The target is a putative quinol monooxygenase from an unclassified Pseudomonas, possibly one domain of the full protein. Its site spans a helical surface and the edge of a neighbouring strand, with hydrophobic side chains lying beside charged ones.

Target sequence: MSNAVHLLATLHAHPGHGPTLEAALRQLVPASRAEAGCLQYELHQDRDTPERFYMLEIWRSAAALEHHRQTEHFLRFGREHGHLLANFKLTYHTPLA

The starting antibody Fv: VH: EVQLVESGGGLVQPGGSLRLSCAASGFTFSSSIIHWVRQAPGKGLEWVGLIAPEDGSAIYDPKFQDRATISADNSKNTAYLQMNSLRAEDTAVYYCARRSLGFLLYWGQGTLVTVSS VL: DIQMTQSPSSLSASVGDRVTITCRASRDVFSFLNWYQQKPGKAPKVLIYYGDNLAEGVPSRFSGSGSGTDYTLTISSLQPEDFATYYCLQDYELPRTFGQGTKVEIK

This is the structural model for those sequences.
Amino acid sequence: MSNAVHLLATLHAHPGHGPTLEAALRQLVPASRAEAGCLQYELHQDRDTPERFYMLEIWRSAAALEHHRQTEHFLRFGREHGHLLANFKLTYHTPLA
Amino acid sequence: EVQLVESGGGLVQPGGSLRLSCAASGFTFSSSIIHWVRQAPGKGLEWVGLIAPEDGSAIYDPKFQDRATISADNSKNTAYLQMNSLRAEDTAVYYCARRSLGFLLYWGQGTLVTVSS
Amino acid sequence: DIQMTQSPSSLSASVGDRVTITCRASRDVFSFLNWYQQKPGKAPKVLIYYGDNLAEGVPSRFSGSGSGTDYTLTISSLQPEDFATYYCLQDYELPRTFGQGTKVEIK
């Protein structure tokens, strides 16, 4: 889709907080997938670093992504679980194949 | 080329109203997010609000909520900022900006609004 | 509202100096923090997004760092064209809020 936004979120928990972050992220997945603008929302864990997680996201448009960032489930995750994060990075990318 | 051009600024009396335009070209306006940001002379940047032209939804800084209306006309690729009950502290350059990839990448040149008796 | 406090409010430095500007949020912004450069009479221009990502076309002497509530913009070797006012913006929650700005003067 020419308007679709492809996004990789990388989330790294503080030492010892991986399982708690995973549980919080698992709760975020069904709420995010329920959004009309969500085309993909998949939670992955790094194979070598269990405290590191990836969210593979595709949003229908920039407007859809903005709506997602204003949802209560997105904002609540930040407020209640953001302290678990040692690092957080967003990578926007273009599908080539 | 992405372009945003603000217009509609000028001199307005206190208590008056005005409508600013943000004419867009070079991108798909209806699927974008347009922000309004202002800057009083010699002062910092202040976020006013945004609109998603796709569905017409607008969100405002609460301090403007009761006297500002942000709208869009997809047939004209134009966003609007209507402000009522203007005060001297509303004197500012008003910018529109397009959000790209999660940040405000493309900005217009701004239009000056002066609120004075 | 999340309040953003920049320091210093102004500074003067020589070409070649390392310059640091800090931005403190009243609450965690989770690296949803952007840096903008504004020259007189011009619209702002993005330098750094999401805390540490360099925007396209921005010289590598600019870098961002930090997390949580504390973020830093660094210019590793100040150039004459870096005379400007710099703003941070939290992009985590609405309303979006800017820091008050840091004016950098070249001397």
């Amino acid at each position: 889709m020419s308007n679709a936004v492809h996004l990789l979120a990388t989330l790294h928990a503080h030492p010892g907080h991986g399982p708690t972050l995973e549980a919080a992220l698992r709760q975020l997945v069904p709420a995010s997938r329920a959004e009309a603008g969500c085309l993909q929302y998949e939670l992955h864990q790094d194979r070598d670093t269990p405290e590191r997680f990836y969210m593979l996201e595709i949003w229908r448009s920039a407007a859809a992504l903005e709506h997602h960032r204003q949802t209560e489930h997105f904002l609540r995750f930040g407020r209640e679980h953001g302290h678990l994060l040692a690092n957080f990075k967003l990578t926007y990318h273009t599908p080539l194949a | 080329e992405v372009q945003l051009v603000e217009s509609g600024g000028g001199l307005v009396q206190p208590g008056g109203s005005l409508r600013l335009s943000c004419a867009a070209s070079g991108f798909t306006f209806s699927s974008s997010i347009i922000h309004w940001v202002r800057q009083a002379p010699g002062k910092g940047l202040e976020w006013v609000g945004l609109i998603a032209p796709e569905d017409g939804s607008a969100i405002y800084d609460p301090k403007f909520q009761d006297r500002a209306t942000i709208s869009a006309d997809n047939s004209k690729n134009t966003a609007y900022l209507q402000m009522n009950s203007l005060r001297a502290e509303d004197t500012a350059v008003y910018y529109c900006a397009r959000r790209s990839l999660g940040f405000l990448l493309y900005w217009g040149q701004g239009t000056l609004v002066t609120v004075s008796s | 509202d999340i309040q953003m406090t920049q320091s210093p409010s102004s500074l003067s430095a020589s070409v070649g100096d390392r310059v640091t500007i800090t931005c403190r949020a009243s609450r965690d912004v989770f690296s949803f923090l952007n840096w903008y450069q504004q020259k007189p009479g011009k619209a702002p221009k993005v330098l750094i997004y999401y805390g540490d990502n360099l925007a396209e076309g921005v010289p590598s002497r600019f870098s961002g760092s930090g997390s949580g509530t504390d973020y830093t913009l660094t210019i590793s070797s100040l150039q004459p064209e870096d005379f400007a006012t710099y703003y941070c913006l939290q992009d985590y929650e609405l309303p979006r809020t800017f820091g008050q700005g840091t004016k950098v003067e070249i001397k």

All structures and outcomes here were computed, and none was checked by experiment. Numbering runs sequentially along each chain; antibody residues carry VH or VL, and unprefixed residues are the target's.

At the start, VH lay against Asn3 and the stretch from Ser61 to Glu66, with CDR-H3 reaching Tyr92. VL covered the helical surface from Arg69 to Gly82 and the strand from Phe88 to Tyr92. Each step was compared with the reference, the best design up to that point.

The first step was VH Ser32→Tyr + VH Ala52→Tyr + VL Phe30→Ser. The two small VH residues had only grazed Ala63, while VL Phe30 lay on Gly78 and Gly82. The variant ranked worse and could not be placed reliably on the target. Two new rings may have crowded the helix, or serine may have left the glycines uncovered, but the effects could not be separated.

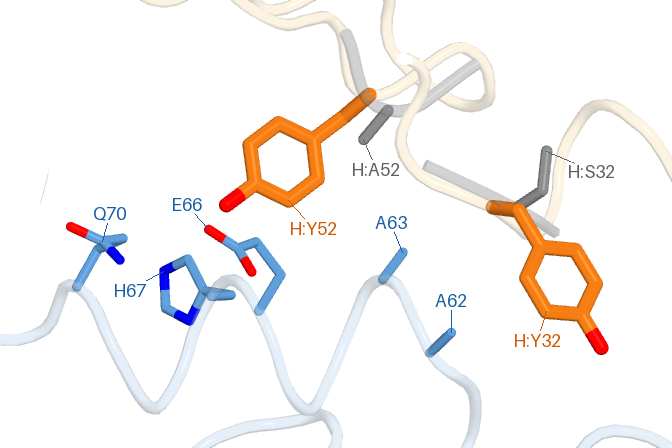
VH Ala52→Tyr and VH Ser32→Tyr, laid onto the earlier pose near Ala63, Glu66 and His67, with old side chains gray, new ones orange and target residues blue. Each close-up shows one of several predicted models, with close polar atoms joined by dashes; the description keeps to bonds found in a majority of the models.

Step two combined VH Ala52→Tyr + VL Phe32→Trp + VL Asp91→Ile. VH Ala52 sat at the fringe of Ala63, and VL Phe32 nestled among Arg69, Phe74, Phe88 and Leu90. VL Asp91 held Arg69 through a salt bridge and a backbone hydrogen bond. This combination came out behind in the prediction, again without a trustworthy pose. Isoleucine cannot pair with a charge, and either larger ring might have fitted poorly.

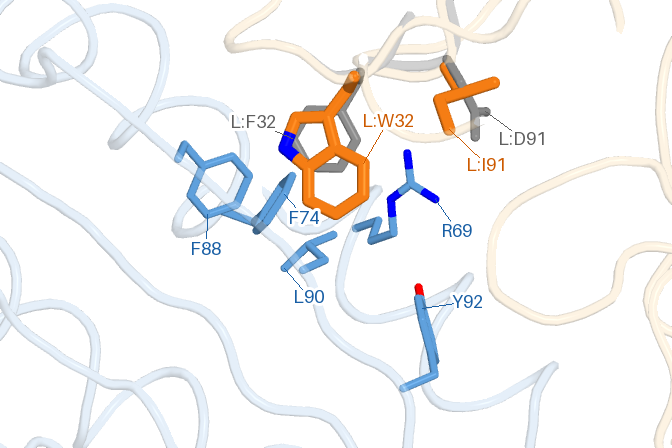
VL Phe32→Trp and VL Asp91→Ile, laid onto the earlier pose beside Arg69, Phe74, Phe88 and Leu90.

Next came VH Gly102→Tyr alone, at a CDR-H3 position that just brushed Arg69 and Tyr92. It was predicted to impair binding, and no convincing complex emerged. In this setting there may have been little room for a ring, or the loop may have relied on glycine's backbone freedom.

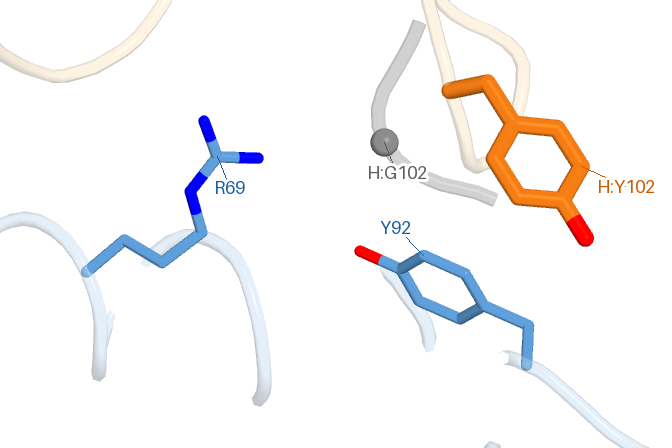
VH Gly102→Tyr with the target's Arg69 and Tyr92.

Step four made VH Arg99→Tyr + VL Asn53→Gly + VL Leu94→Phe. VH Arg99 had formed a salt bridge with Glu66 while sitting near the like charge of Arg69. VL Asn53 had skimmed Lys89, and VL Leu94 had rested on Gln70. The result ranked worse, with its placement uncertain. Added aromatic bulk against the polar part of the helix was one possible cause.

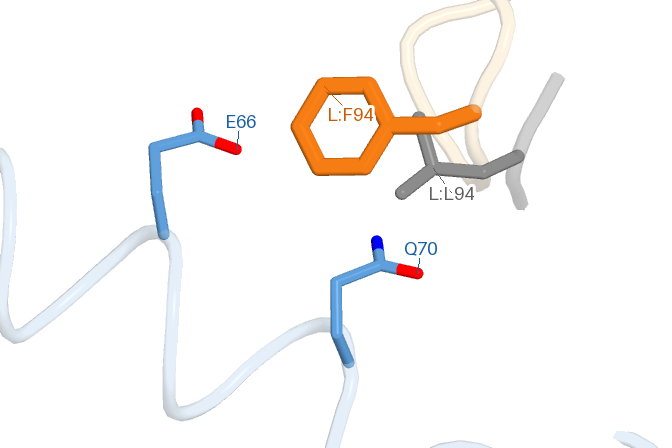
VL Leu94→Phe beside Glu66 and Gln70.

In step five, the edits were VH Ser31→Leu + VH Ser32→Lys + VH Leu101→Trp. The serines had lain against Asn3 and, marginally, Ala63; VH Leu101 had packed on Tyr92 and made a backbone hydrogen bond to it. The prediction put the variant behind and settled on no dependable arrangement. Every replacement was larger, so crowding was plausible, though it could not be traced to one position.

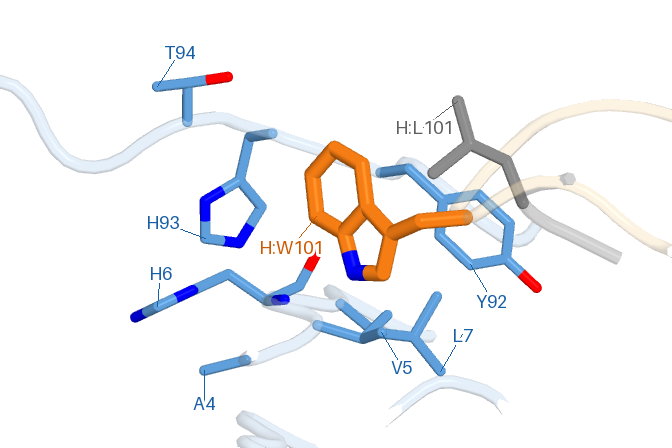
VH Leu101→Trp, laid onto the earlier pose near Val5, Leu7 and Tyr92.

Step six tried VH Ala52→Leu + VH Glu54→Gln + VL Phe32→Tyr. VH Ala52 was close to Ala63, VH Glu54 hydrogen-bonded to Ser61, and VL Phe32 occupied the pocket of Arg69, Phe74, Phe88 and Leu90. Binding was predicted to be impaired, and the pose was again unreliable. A hydroxyl can be costly in a largely hydrophobic pocket, although the VH edits could equally have contributed. The starting design remained the reference.

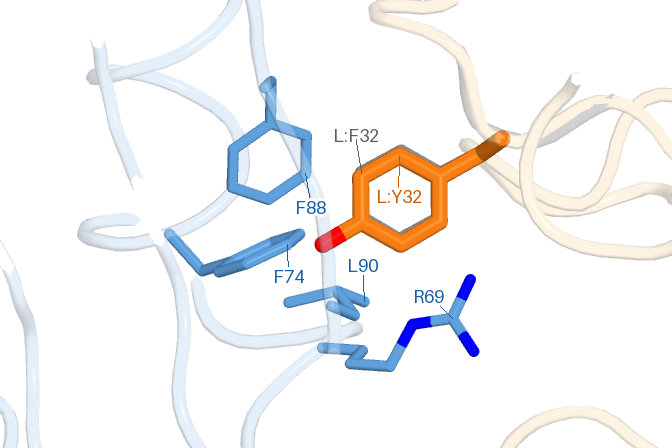
VL Phe32→Tyr, laid onto the earlier pose among Arg69, Phe74, Phe88 and Leu90.

The seventh step was VL Ser31→Ile, in CDR-L1, where the serine had made only glancing contact with Phe88. This ranked better and became the reference. The isoleucine packed against Phe88, probably supplying a hydrophobic surface that the short, polar serine could not. With no accompanying edit, the gain belonged to this position.

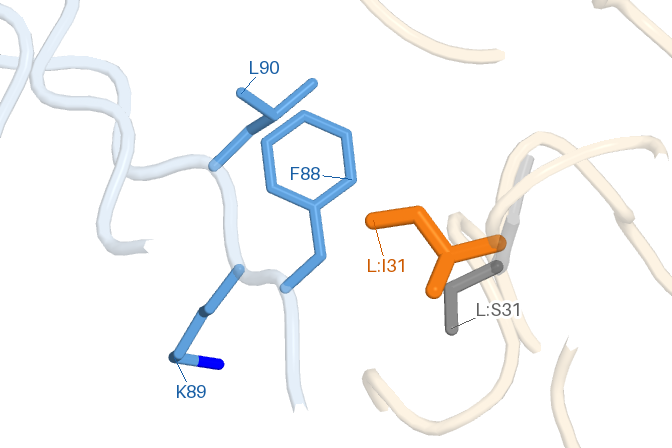
VL Ser31→Ile beside Phe88, Lys89 and Leu90.

Step eight, VH Ser57→Lys, changed a CDR-H2 residue that had no consistent contact with the target. The ranking was essentially unchanged, and the edit was dropped. Lysine found no lasting partner either, which probably explained the indifference.

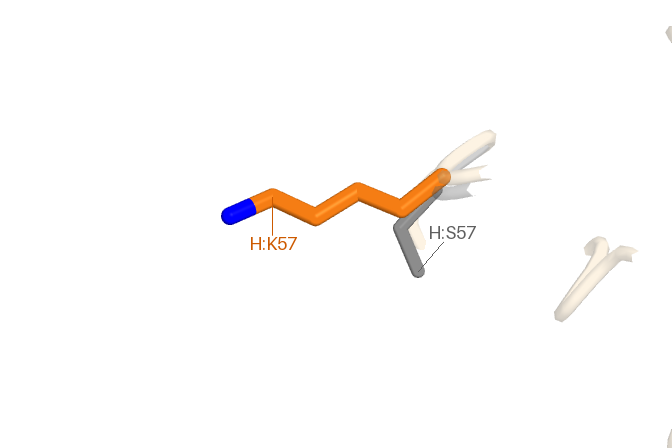
VH Ser57→Lys, with no target residue near enough to be drawn.

Step nine brought together VH Leu101→His + VL Ile31→Leu + VL Asn53→Ser. In the reference, these residues had respectively packed on Val5 and Tyr92, packed on Phe88, and hydrogen-bonded to Lys89. The variant came out about level and was not kept. VH His101 retained Tyr92 but lost Val5, and VL Ser53 let go of Lys89. Meanwhile VL Leu31 covered Asn87 as well as Phe88, and VL Tyr50 also reached Phe88. Small gains and losses may have cancelled.

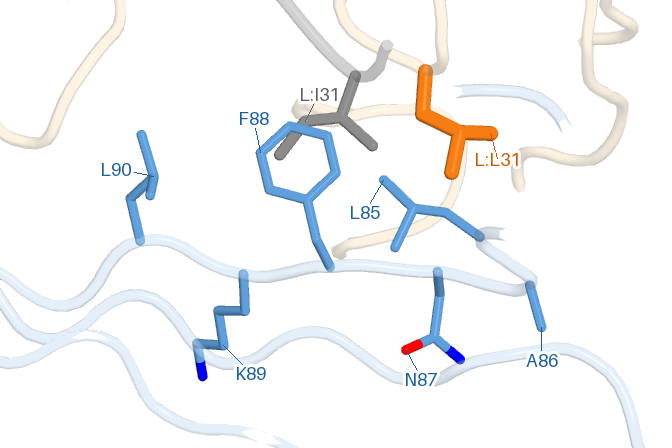
VL Ile31→Leu along the target segment from Leu85 to Leu90, including Asn87 and Phe88.

The tenth step was VH Asp55→Glu + VH Arg99→Gln + VL Phe30→Leu. VH Asp55 had made no persistent contact, VH Arg99 had bridged to Glu66 close to Arg69, and VL Phe30 had covered Gly78 and Gly82. Together they were predicted to improve binding, and all three were carried forward.

The longer VH Glu55 reached Ala63 and hydrogen-bonded to His67, though the bond from VH Glu54 to Ser61 disappeared. VH Gln99 scarcely touched Glu66, giving up the salt bridge but also removing a positive charge near Arg69. VL Leu30 kept both glycines and added Leu85 and Phe88. Better hydrophobic fit, longer reach and reduced repulsion were all plausible contributors, and none was tested alone.

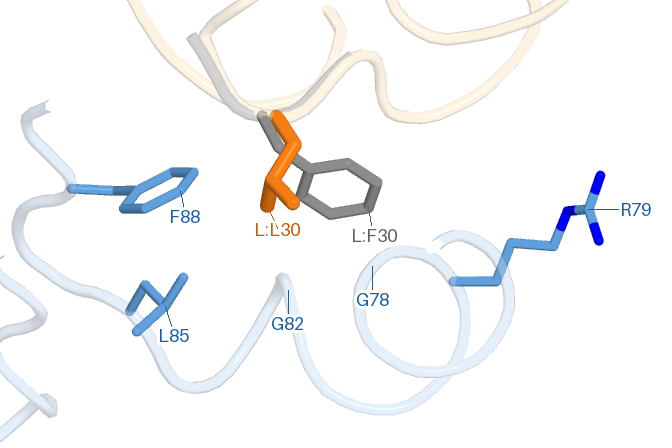
VL Phe30→Leu against Gly78, Gly82, Leu85 and Phe88.

Step eleven made the single edit VL Asp91→Thr, replacing the CDR-L3 residue that met Arg69 with a salt bridge and a backbone hydrogen bond. It came out behind in the prediction. Threonine made no stable contact with the target. A new hydrogen bond from VH Ser31 to Asn3 did not compensate, nor did the separation of VL Arg96 from the like-charged Arg69. The target's arginine evidently favored an acidic partner here.

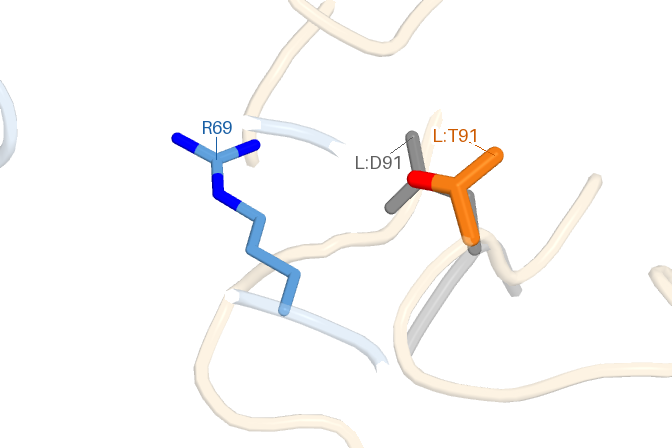
VL Asp91→Thr with the target's Arg69.

Step twelve combined VL Ile31→Leu + VL Asp91→Tyr + VL Leu94→Val, whose original side chains had engaged Phe88, Arg69 and Gln70 respectively. This ranked far worse. Yet VL Leu31 still touched Phe88, VL Val94 still touched Gln70, and VL Tyr91 packed on Arg69 and kept the backbone hydrogen bond. The conspicuous loss was the salt bridge. That made it the leading suspect, in line with the threonine result, although the other edits may have added to the drop.

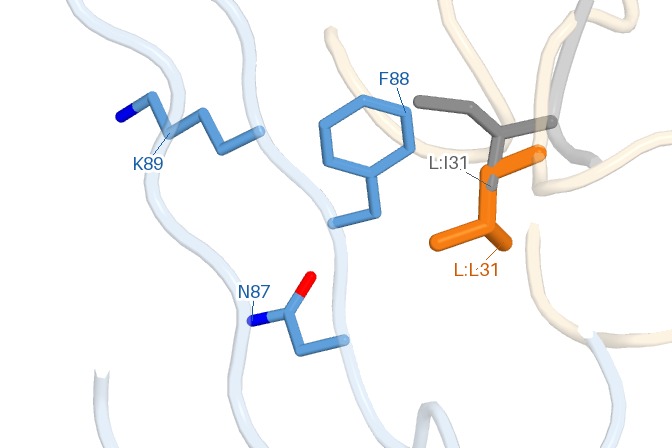
VL Ile31→Leu beside Asn87, Phe88 and Lys89.

In step thirteen, VL Phe32→Ser removed the ring that sat among Arg69, Phe74, Phe88 and Leu90. The edit was predicted to impair binding severely, and the model no longer gave a credible pose. The ring probably anchored the interface by touching both helix and strand. Since the variants containing tryptophan or tyrosine had also fallen behind, albeit with other edits, the pocket seemed to suit phenylalanine in particular.

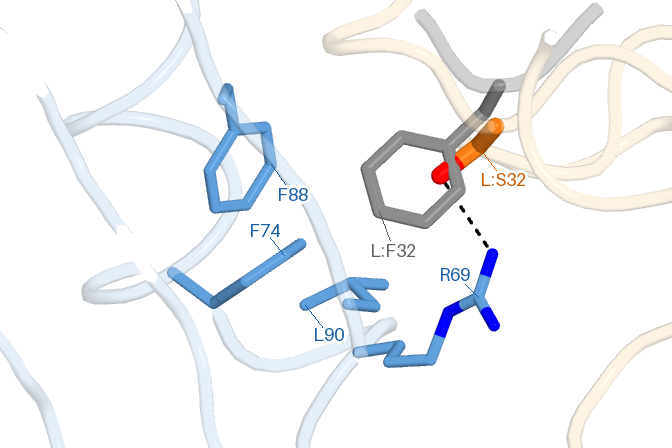
VL Phe32→Ser among Arg69, Phe74, Phe88 and Leu90.

Step fourteen was VL Tyr50→Met + VL Asn53→Tyr + VL Leu94→Ser. VL Tyr50 had packed on Leu90 and Tyr92 and hydrogen-bonded to the latter. VL Asn53 was by now only brushing Lys89, and VL Leu94 lay on Gln70. The set came out ahead in the prediction and became the reference.

VL Met50 kept Leu90 but gave up Tyr92, VL Tyr53 packed on Lys89, and VL Ser94 made a backbone hydrogen bond to Gln70. A ring can lie well along the hydrocarbon part of a lysine, and a small polar residue may have suited the glutamine better than leucine did. Those gains may have outweighed the lost contacts, but no single edit could be credited.

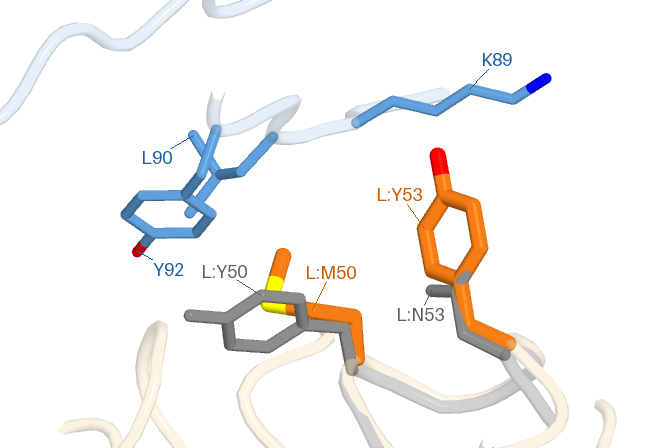
VL Tyr50→Met and VL Asn53→Tyr beside Lys89, Leu90 and Tyr92.

The fifteenth step made VH Ser31→Asp + VH Gly102→Tyr + VL Tyr92→Pro. VH Ser31 had packed on and hydrogen-bonded to Asn3, and VH Gly102 had lightly touched Arg69. VL Tyr92 had lain on Phe74 and Leu75, with a hydrogen bond to the Leu75 backbone. The variant ranked far worse and was discarded.

Several contacts looked favorable. VH Asp31 retained Asn3, VH Tyr102 packed on Leu90 and the target's Tyr92, and VL Glu93 gained a salt bridge with Arg79. VH Gln99 bonded to Glu66, and VL Ser94 added a bond to Gln70. However, VL Pro92 traded Phe74 and Leu75 for a backbone hydrogen bond to Gln70, and VL Phe32 lost Arg69. Disrupted aromatic packing probably outweighed the additions, though VH Gly102→Tyr had already fared badly alone and may have shared the blame.

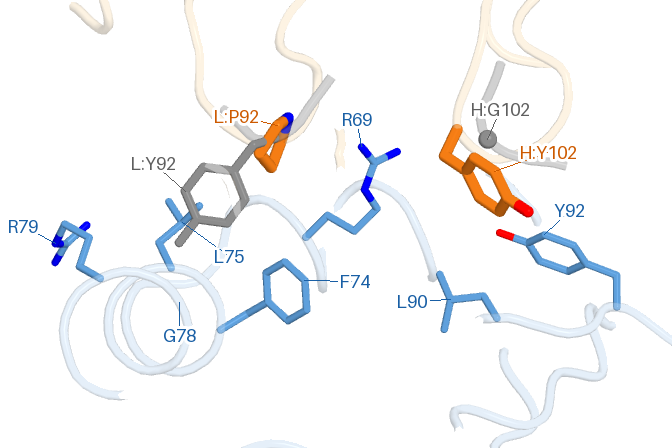
VL Tyr92→Pro and VH Gly102→Tyr with Arg69, Phe74, Leu75, Leu90 and the target's Tyr92.

The best design overall was the one from step fourteen: VH: EVQLVESGGGLVQPGGSLRLSCAASGFTFSSSIIHWVRQAPGKGLEWVGLIAPEEGSAIYDPKFQDRATISADNSKNTAYLQMNSLRAEDTAVYYCARQSLGFLLYWGQGTLVTVSS VL: DIQMTQSPSSLSASVGDRVTITCRASRDVLIFLNWYQQKPGKAPKVLIYMGDYLAEGVPSRFSGSGSGTDYTLTISSLQPEDFATYYCLQDYESPRTFGQGTKVEIK

It carried VH Asp55→Glu + VH Arg99→Gln + VL Phe30→Leu + VL Ser31→Ile + VL Tyr50→Met + VL Asn53→Tyr + VL Leu94→Ser. It ranked far better than the start, with moderate confidence in the predicted interface. In this model VH Glu55 still packed on Ala63, but its bond to His67 had not persisted, nor had the contact of VL Leu30 with Leu85.

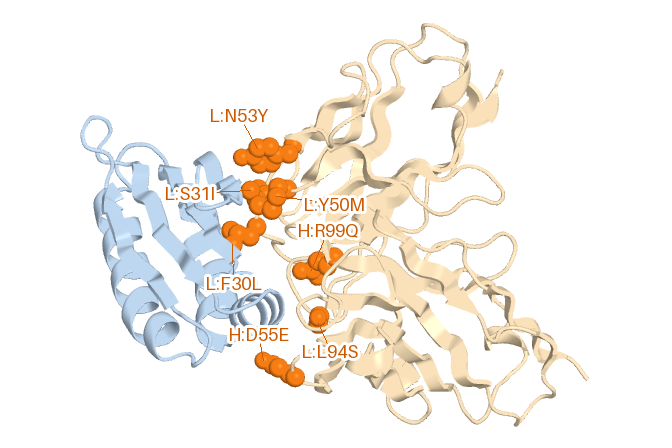
The whole final complex, with the target pale blue, the binder pale orange and side chains that differ from the start as orange spheres.

For this target, the predictions favored an interface carried mainly by VL. Its core was phenylalanine at VL 32, in the pocket of Arg69, Phe74, Phe88 and Leu90, and an acid at VL 91 to pair with Arg69. A medium-sized hydrophobic side chain at VL 31 helped by covering Phe88. The best model also kept VL Tyr92 on Phe74 and Leu75, and VL Arg96 paired with Glu66.

With less certainty, because the edits came in groups, the predictions favored leucine at VL 30 over the helix glycines, methionine at VL 50 on Leu90, a ring at VL 53 along Lys89 and serine at VL 94 by Gln70. On VH, they favored glutamate at 55 and a neutral glutamine at 99, with small residues retained at 32, 52 and 102. They argued against replacing VL Phe32, neutralizing VL Asp91, putting tyrosine at VH 102, or giving up the VL Tyr92 packing for extra polar contacts.